The target was a Roadblock/LC7 domain protein from Boseongicola.

Target sequence: MDVTKALDQFRADVEGCDLAAFADLNTSMILCVSASTRHAQEELDALTETAAAVLDGAISEGAQSLIGGEKAQTAITMTPVDVRVYLRASPAKSEALICLCSPDADMAKIVARGSATLASIMAEG

Starting nanobody, numbered sequentially along the chain: QVQLQESGGGLVQPGGSLRLSCAASGRTNSFVSMGWFRQAPGKGREFVASIIVFKGSTDYTDSVKGRFTISRDNAKNTMYLQMNNLKPEDTATYYCARSSEIRPRLRPEDVAHWGQGTQVTVSS

Predicted structure:
Amino acid sequence: MDVTKALDQFRADVEGCDLAAFADLNTSMILCVSASTRHAQEELDALTETAAAVLDGAISEGAQSLIGGEKAQTAITMTPVDVRVYLRASPAKSEALICLCSPDADMAKIVARGSATLASIMAEG
Amino acid sequence: QVQLQESGGGLVQPGGSLRLSCAASGRTNSFVSMGWFRQAPGKGREFVASIIVFKGSTDYTDSVKGRFTISRDNAKNTMYLQMNNLKPEDTATYYCARSSEIRPRLRPEDVAHWGQGTQVTVSS
């Protein structure tokens, strides 16, 4: 499986996603990225740091403590100018999919297709 | 945007050892698989070793199994090839490679980014 092509197909399937990135939360590193526009390395690094913070950081740990559950699988941030979706591969894994999408994007479709894409990447090799 | 630079090549006697390093600079992309290829004069680039970054799975061409070890620093953009018990047939230009392809044995056409190459010469 070519991960860049898998991310390209994901973005084509869900429409309205400018960027999809496969990342490692433990190292805060982008492993592969697909985007329709150029993004500065500082932007990509910030997205990955945010993904680690929302999925593994103090916010996630606090919620896990209060409700007695697993680490966050999905985090979504919304502004008038974009929607960002952060998906963890599984509770035991540090790999994640980061999506930067238009505010009009279909979030349910992003989560469903993104989770499937991430599962396909994780199943290979 | 990604530049790969090999180091650690040189002249060594048969039975000797070398450690190749591959440093990356620039943007982080095409990073899910990393590997080493080699090219002797008049031949195509031959697969030597690979690692799938997020799984840690490795593969080697048969002629180097048990002698060569691919590794990476967990958090760094640096990959290594430890070459032990070197033989004259290991003489070649060694290239590091990065790919977005998830497969144990990379092919040259799977490679998205090549390094500049470092010469390894094994002779008495």
């Amino acid at each position: 499986m070519d991960v860049t092509k898998a991310l390209d197909q994901f973005r084509a399937d869900v429409e309205g996603c400018d960027l999809a990135a496969f990342a490692d939360l433990n190292t805060s590193m982008i492993l592969c990225v697909s985007a329709s526009t150029r993004h500065a390395q500082e932007e990509l690094d910030a997205l990955t740091e945010t993904a680690a913070a929302v999925l593994d950081g103090a916010i996630s740990e606090g919620a896990q403590s209060l409700i007695g559950g697993e680490k966050a699988q999905t985090a979504i941030t919304m502004t008038p100018v974009d929607v960002r979706v952060y998906l963890r591969a599984s509770p035991a894994k540090s790999e994640a999919l980061i999506c930067l999408c238009s505010p009009d994007a279909d979030m349910a479709k992003i989560v469903a297709r993104g989770s499937a894409t991430l599962a396909s990447i994780m199943a290979e090799g | 945007q990604v530049q790969l630079q090999e180091s650690g090549g040189g002249l060594v006697q048969p039975g000797g050892s070398l450690r190749l390093s591959c440093a990356a600079s620039g943007r982080t992309n095409s990073f899910v698989s990393m590997g080493w290829f080699r090219q002797a004069p008049g031949k195509g680039r031959e697969f030597v070793a690979s690692i799938i970054v997020f799984k840690g799975s490795t593969d080697y061409t048969d002629s180097v199994k048990g002698r060569f070890t691919i590794s990476r620093d967990n958090a760094k953009n640096t990959m290594y090839l430890q070459m032990n018990n070197l033989k004259p047939e290991d003489t070649a230009t060694y290239y590091c490679a990065r790919s977005s392809e998830i497969r144990p044995r990379l092919r040259p056409e799977d490679v998205a980014h090549w390094g500049q190459g470092t010469q390894v010469t094994v002779s008495s």

All structures and binding changes described here came from computational prediction, not experiment.

## Mutant 1: CDR1 and CDR2

Ser30Leu/Phe31Gly/Lys55Thr produced a large predicted loss of binding against the starting design, the first incumbent. In CDR1, Ser30 had grazed target Leu31, and Phe31 had formed a main-chain hydrogen bond with it. In CDR2, Lys55 had hydrogen-bonded to the backbone of target Met122 and Glu124, which the shorter threonine might not reach. The mutant could not be placed reliably, leaving the cause uncertain.

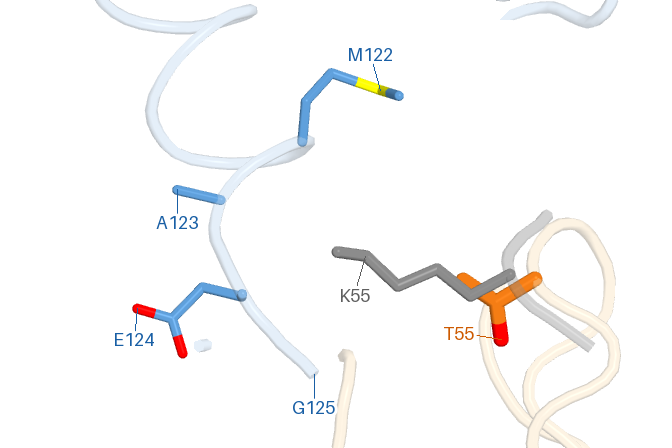
Lys55Thr overlaid on the incumbent's pose near target Met122 and Glu124, with the old side chain gray, the new one orange and target residues blue. These views use one predicted model apiece and draw its polar contacts as dashes; the text counts only contacts that most of the models share.

## Mutant 2: CDR1 and CDR3

Phe31Tyr/Glu101Ser/Ala112Asp was predicted to impair binding. Tyr31 lacked the backbone bond to target Leu31. In CDR3, Glu101 had packed against target Met1 and Asp2 and bonded to their backbone, whereas serine only brushed them. These losses perhaps outweighed removing a negative charge beside target Asp2. Binder position 112 made no stable contact in either form.

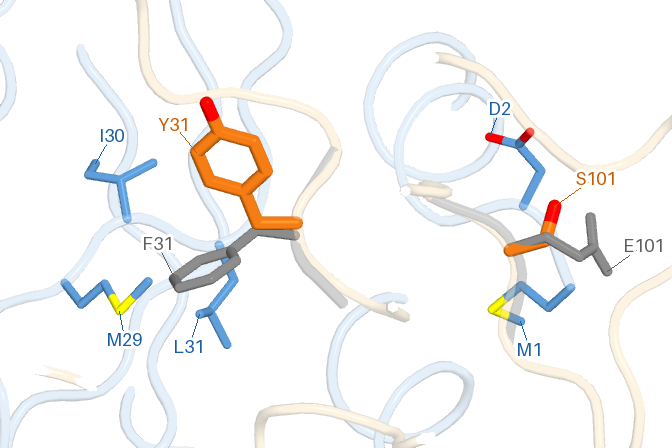
Glu101Ser and Phe31Tyr beside target Met1, Asp2 and Leu31.

## Mutant 3: CDR3

With Ser100Ala/Ile102Met, the predicted loss was large, and no dependable pose emerged. Ser100 had hydrogen-bonded to target Asp2 and paired with the backbone of target Val3. Ile102 had paired with the backbone of target Met1 and rested against target Val3 and Glu124. Losing the hydroxyl or exchanging a branched side chain for a flexible one may have loosened this hold on the target's N-terminus.

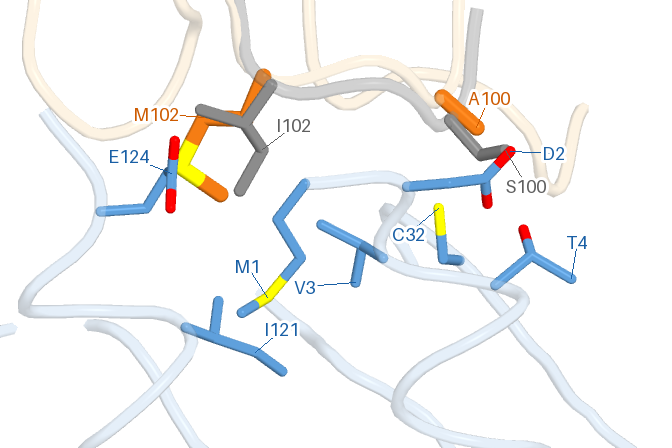
Ile102Met and Ser100Ala near target Met1, Asp2, Val3 and Glu124.

## Mutant 4: CDR1 and CDR2

Thr28Pro/Phe31Leu/Lys55Tyr was predicted to impair binding severely, and its placement was unresolved. The backbone of Thr28 had bonded to Gln41 in a target helix. Proline lacks an amide hydrogen and restricts the chain, so it may have disturbed that contact. Tyrosine also removed the amine that Lys55 had offered the target's C-terminus, while leucine altered a binder position paired with target Leu31.

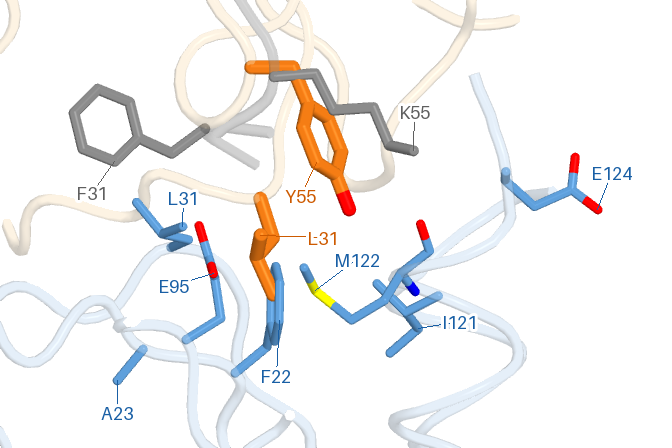
Lys55Tyr and Phe31Leu superimposed on the incumbent's pose near target Leu31, Met122 and Glu124.

## Mutant 5: CDR1

Thr28Gln/Ser30Val/Phe31Gly gave a predicted gain and became the incumbent. The longer Gln28 hydrogen-bonded to target Gln41 and packed against it and target Leu44. Val30 lay against target Leu31 and formed backbone bonds with both it and target Ile30. Gly31 kept its own backbone bond, showing that this required no aromatic ring.

Binder Arg27 and Asn29 also paired with target Ile30, although Glu101 lost its bond to target Asp2. Valine favors an extended conformation, and the gain plausibly reflected closer alignment of CDR1 with the target strand, but no single mutation could be credited.

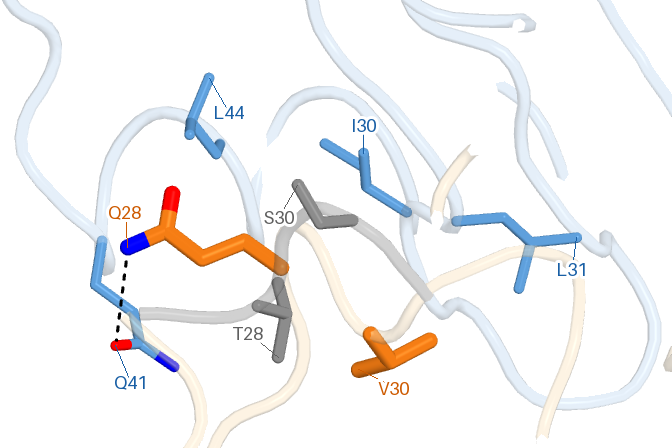
Thr28Gln and Ser30Val against target Ile30, Leu31, Gln41 and Leu44.

## Mutant 6: CDR1 and CDR3

A large predicted loss followed Gln28Ile/Gly31Tyr/Glu101Lys, which had no trustworthy pose. Isoleucine could not supply the side-chain hydrogen bond of Gln28 to target Gln41, and tyrosine returned bulk beside target Leu31. Lysine might have complemented target Asp2, but any such benefit did not rescue the combination.

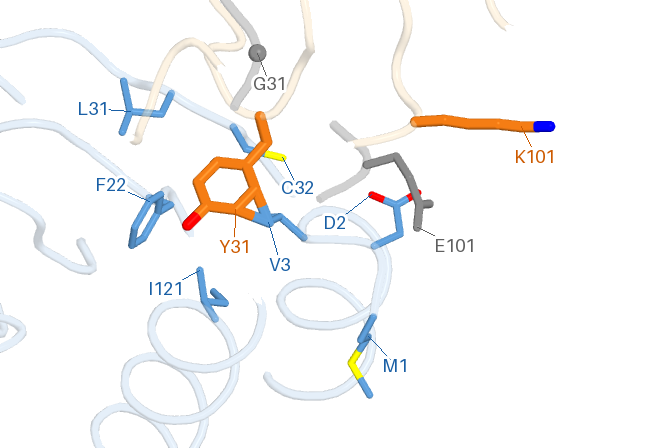
Gly31Tyr and Glu101Lys near target Met1, Asp2 and Leu31.

## Mutant 7: CDR1

Gln28Thr/Asn29Gly/Gly31Phe was predicted to impair binding. Thr28 preserved the contacts with target Gln41 and Leu44, and Phe31 added packing on target Met29 and Leu31. However, Gly29 lost the bonds that asparagine had made to the backbone of target Ile30 and Val33, and binder Arg27 and Val30 no longer paired with target Ile30. Strand pairing thus appeared to matter more than the added packing.

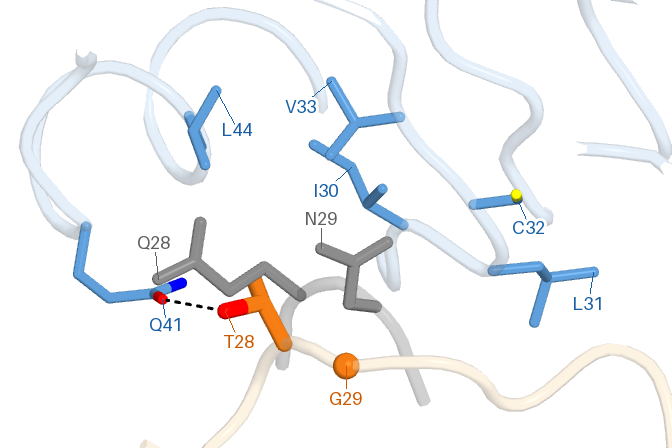
Gln28Thr and Asn29Gly beside target Ile30, Val33, Gln41 and Leu44.

## Mutant 8: all three loops

For Val30Gly/Phe54Leu/Ile102Tyr, the predicted loss was large. Glycine removed the side chain lying on target Leu31. The ring of Phe54 had covered a largely hydrophobic patch of target Phe22, Glu95, Ile121 and Met122, which leucine might fill less well. Tyrosine may have crowded the space Ile102 occupied by target Val3 and Glu124. Without a reliable pose, these possibilities remained open.

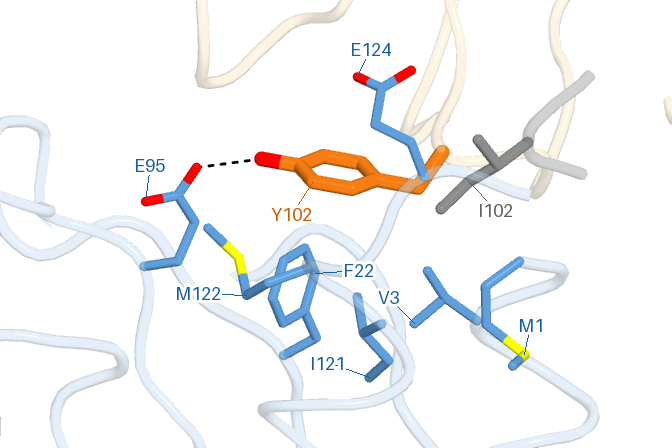
Ile102Tyr near target Met1, Val3 and Glu124.

## Mutant 9: all three loops

Gly26Glu/Val53Met/Glu101Gly was predicted to impair binding sharply and could not be positioned with confidence. Gly26 had made no lasting contact, Val53 had packed on target Leu31, and Glu101 had lain against target Met1 and Asp2. Exchanging glycines can alter loop shape, but the contacts offered no clear explanation.

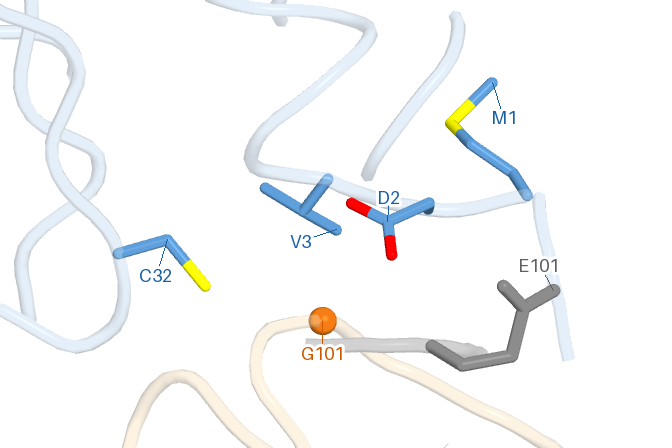
Glu101Gly overlaid on the incumbent's pose near target Met1 and Asp2.

## Mutant 10: CDR1 and CDR2

Val32Ala/Lys55Thr brought a large predicted loss, with no credible pose. Val32 had packed against target Val3, Phe22, Leu31 and Cys32, a surface that alanine would cover less fully. Threonine again removed the long, charged side chain that had reached the backbone of target Met122 and Glu124. Either change could have been responsible.

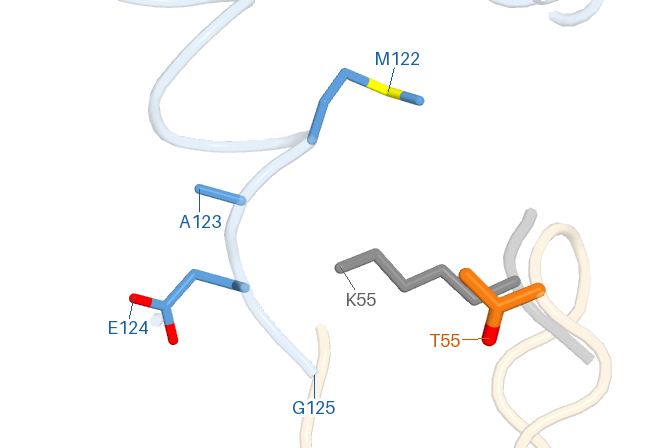
Lys55Thr superimposed on the incumbent's pose beside target Met122 to Gly125.

## Mutant 11: CDR2 and CDR3

Ser57Tyr/Ser100Leu/Glu101Gln was predicted to impair binding greatly, leaving the pose uncertain. Ser57 had only skimmed target Gly125, and glutamine neutralized Glu101 with little change in size. Leucine could not reproduce the side-chain bond of Ser100 to target Asp2 and may have been too bulky where the two backbones met.

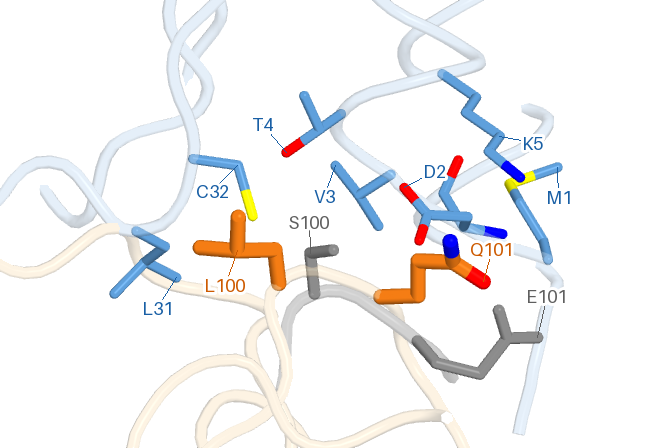
Ser100Leu and Glu101Gln overlaid on the incumbent's pose near target Met1, Asp2 and Val3.

## Mutant 12: CDR1

Asn29Asp/Val32Ala was predicted to improve binding and replaced the incumbent. Asp29 retained the backbone pairing with target Ile30 and packed on target Val33 instead of hydrogen-bonding to it. Ala32 contacted only target Val3. This reduced set of contacts did not explain the gain. Alanine was evidently tolerable here, however, which pointed to Lys55Thr as the likelier liability in mutant 10.

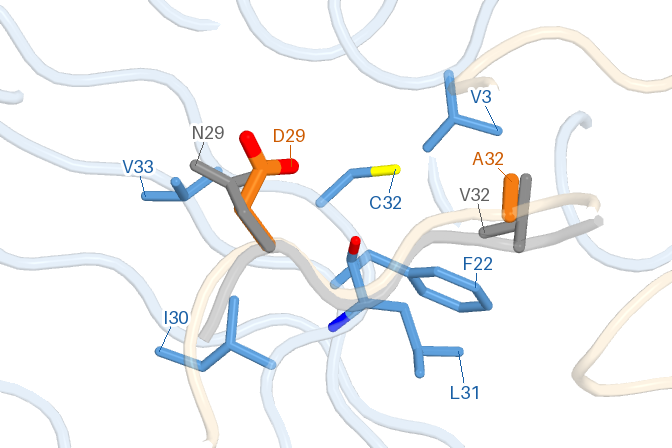
Asn29Asp and Val32Ala near target Val3, Ile30 and Val33.

## Mutant 13: all three loops

Val30Leu/Lys55Thr/Arg98Lys incurred a large predicted loss and yielded no reliable pose. Arg98 had made no persistent target contact. Leucine lacks the β-branching of Val30 and may have suited pairing with target Ile30 and Leu31 less well. Lys55Thr once more accompanied a loss, consistent with a need for lysine at the target's C-terminus, though it was never tested alone.

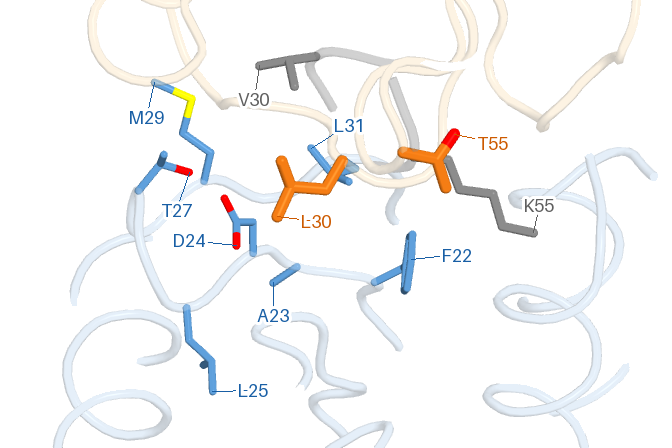
Lys55Thr and Val30Leu superimposed on the incumbent's pose, with target Phe22, Asp24, Met29 and Leu31 drawn.

## Mutant 14: CDR2 and CDR3

Val53Trp/Ser100Pro/Glu101Ala yielded a predicted gain, and all three mutations were carried forward. Valine had packed only on target Leu31, whereas Trp53 also covered target Met29 and hydrogen-bonded to target Asp24. An indole suits such a site by combining a broad hydrophobic face with a hydrogen-bond donor.

Pro100 traded the serine's bond to target Asp2 for packing and kept the backbone bond to target Val3, so the hydroxyl was dispensable in this setting. Ala101 gave up most contact with target Met1 and Asp2 but removed the like-charge pairing. Since other replacements of Glu101 had accompanied losses, charge relief alone was an unlikely explanation.

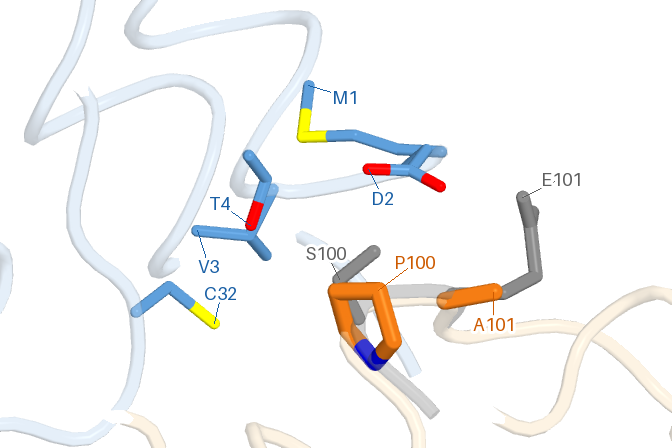
Ser100Pro and Glu101Ala beside target Met1, Asp2 and Val3.

## Mutant 15: all three loops

Gln28His/Phe54Pro/Ile102Val was predicted to impair binding heavily, and no convincing pose was found. Gln28 had by then been hydrogen-bonded to target Asp45 and packed on target Ile30, Gln41 and Leu44, an arrangement the stiffer histidine might not match. Proline removed the aromatic ring from the patch around target Phe22 and Met122, and valine shortened the side chain resting on target Glu124.

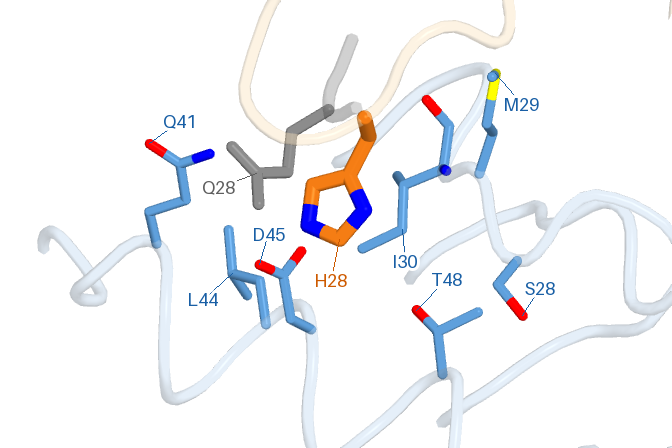
Gln28His overlaid on the incumbent's pose near target Ile30, Gln41, Leu44 and Asp45.

## Mutant 16: CDR1 and CDR2

Gln28Thr/Trp53Thr led to a large predicted loss. Thr28 still packed on target Ile30 and Leu44, but bonded to target Gln41 instead of Asp45. Thr53 touched only target Leu31, losing the bond to target Asp24 and the packing on target Met29. This supported a role for the tryptophan, although Gln28Thr had also featured in an earlier loss.

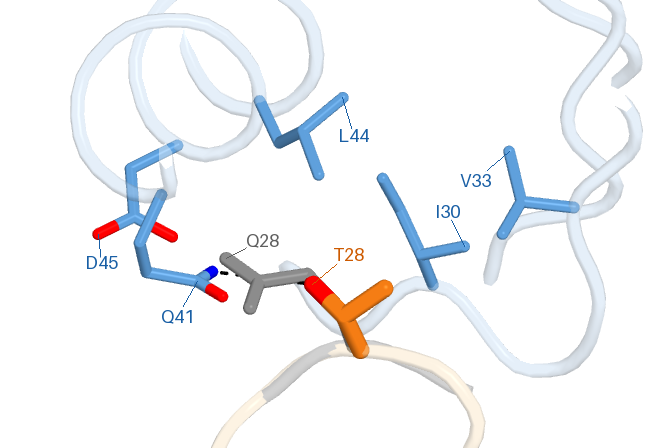
Gln28Thr near target Ile30, Gln41, Leu44 and Asp45.

## The resulting design

Mutant 14 was the best design overall, with a confidently modelled interface and a large predicted gain over the start. It carried Thr28Gln/Asn29Asp/Ser30Val/Phe31Gly/Val32Ala/Val53Trp/Ser100Pro/Glu101Ala.

Final sequence: QVQLQESGGGLVQPGGSLRLSCAASGRQDVGASMGWFRQAPGKGREFVASIIWFKGSTDYTDSVKGRFTISRDNAKNTMYLQMNNLKPEDTATYYCARSPAIRPRLRPEDVAHWGQGTQVTVSS

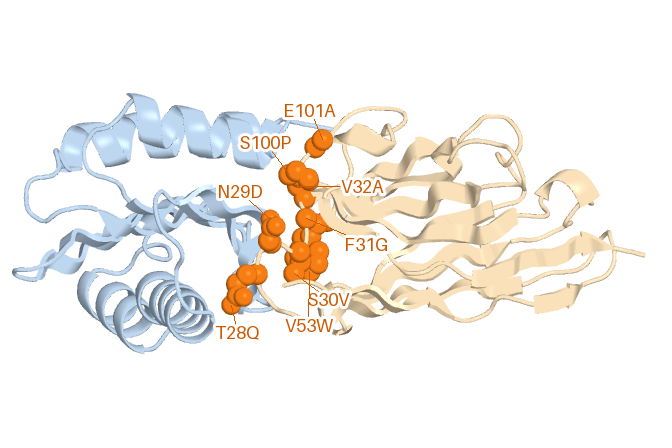
The final complex, with the target pale blue, the binder pale orange and side chains differing from the start as orange spheres.

The predictions favored a binder whose residues 27 and 29 to 31 paired with the backbone of target Ile30 and Leu31. This stretch was best served by a β-branched Val30, small residues at 31 and 32, and a long, polar Gln28 reaching the adjacent target helix. In CDR2, they favored Trp53 spanning target Asp24, Met29 and Leu31, an aromatic Phe54 on the hydrophobic patch, and Lys55 bonding to the target's C-terminal backbone. In CDR3, compact Pro100 and Ala101, together with Ile102, suited the target's N-terminus.

Changes to avoid, on the same predictions, were those that broke the strand pairing, shrank binder residue 53, replaced Phe54, Lys55 or Ile102, or put leucine at binder position 30 or 100. Because mutations were always tested together, these preferences remained inferences from combinations.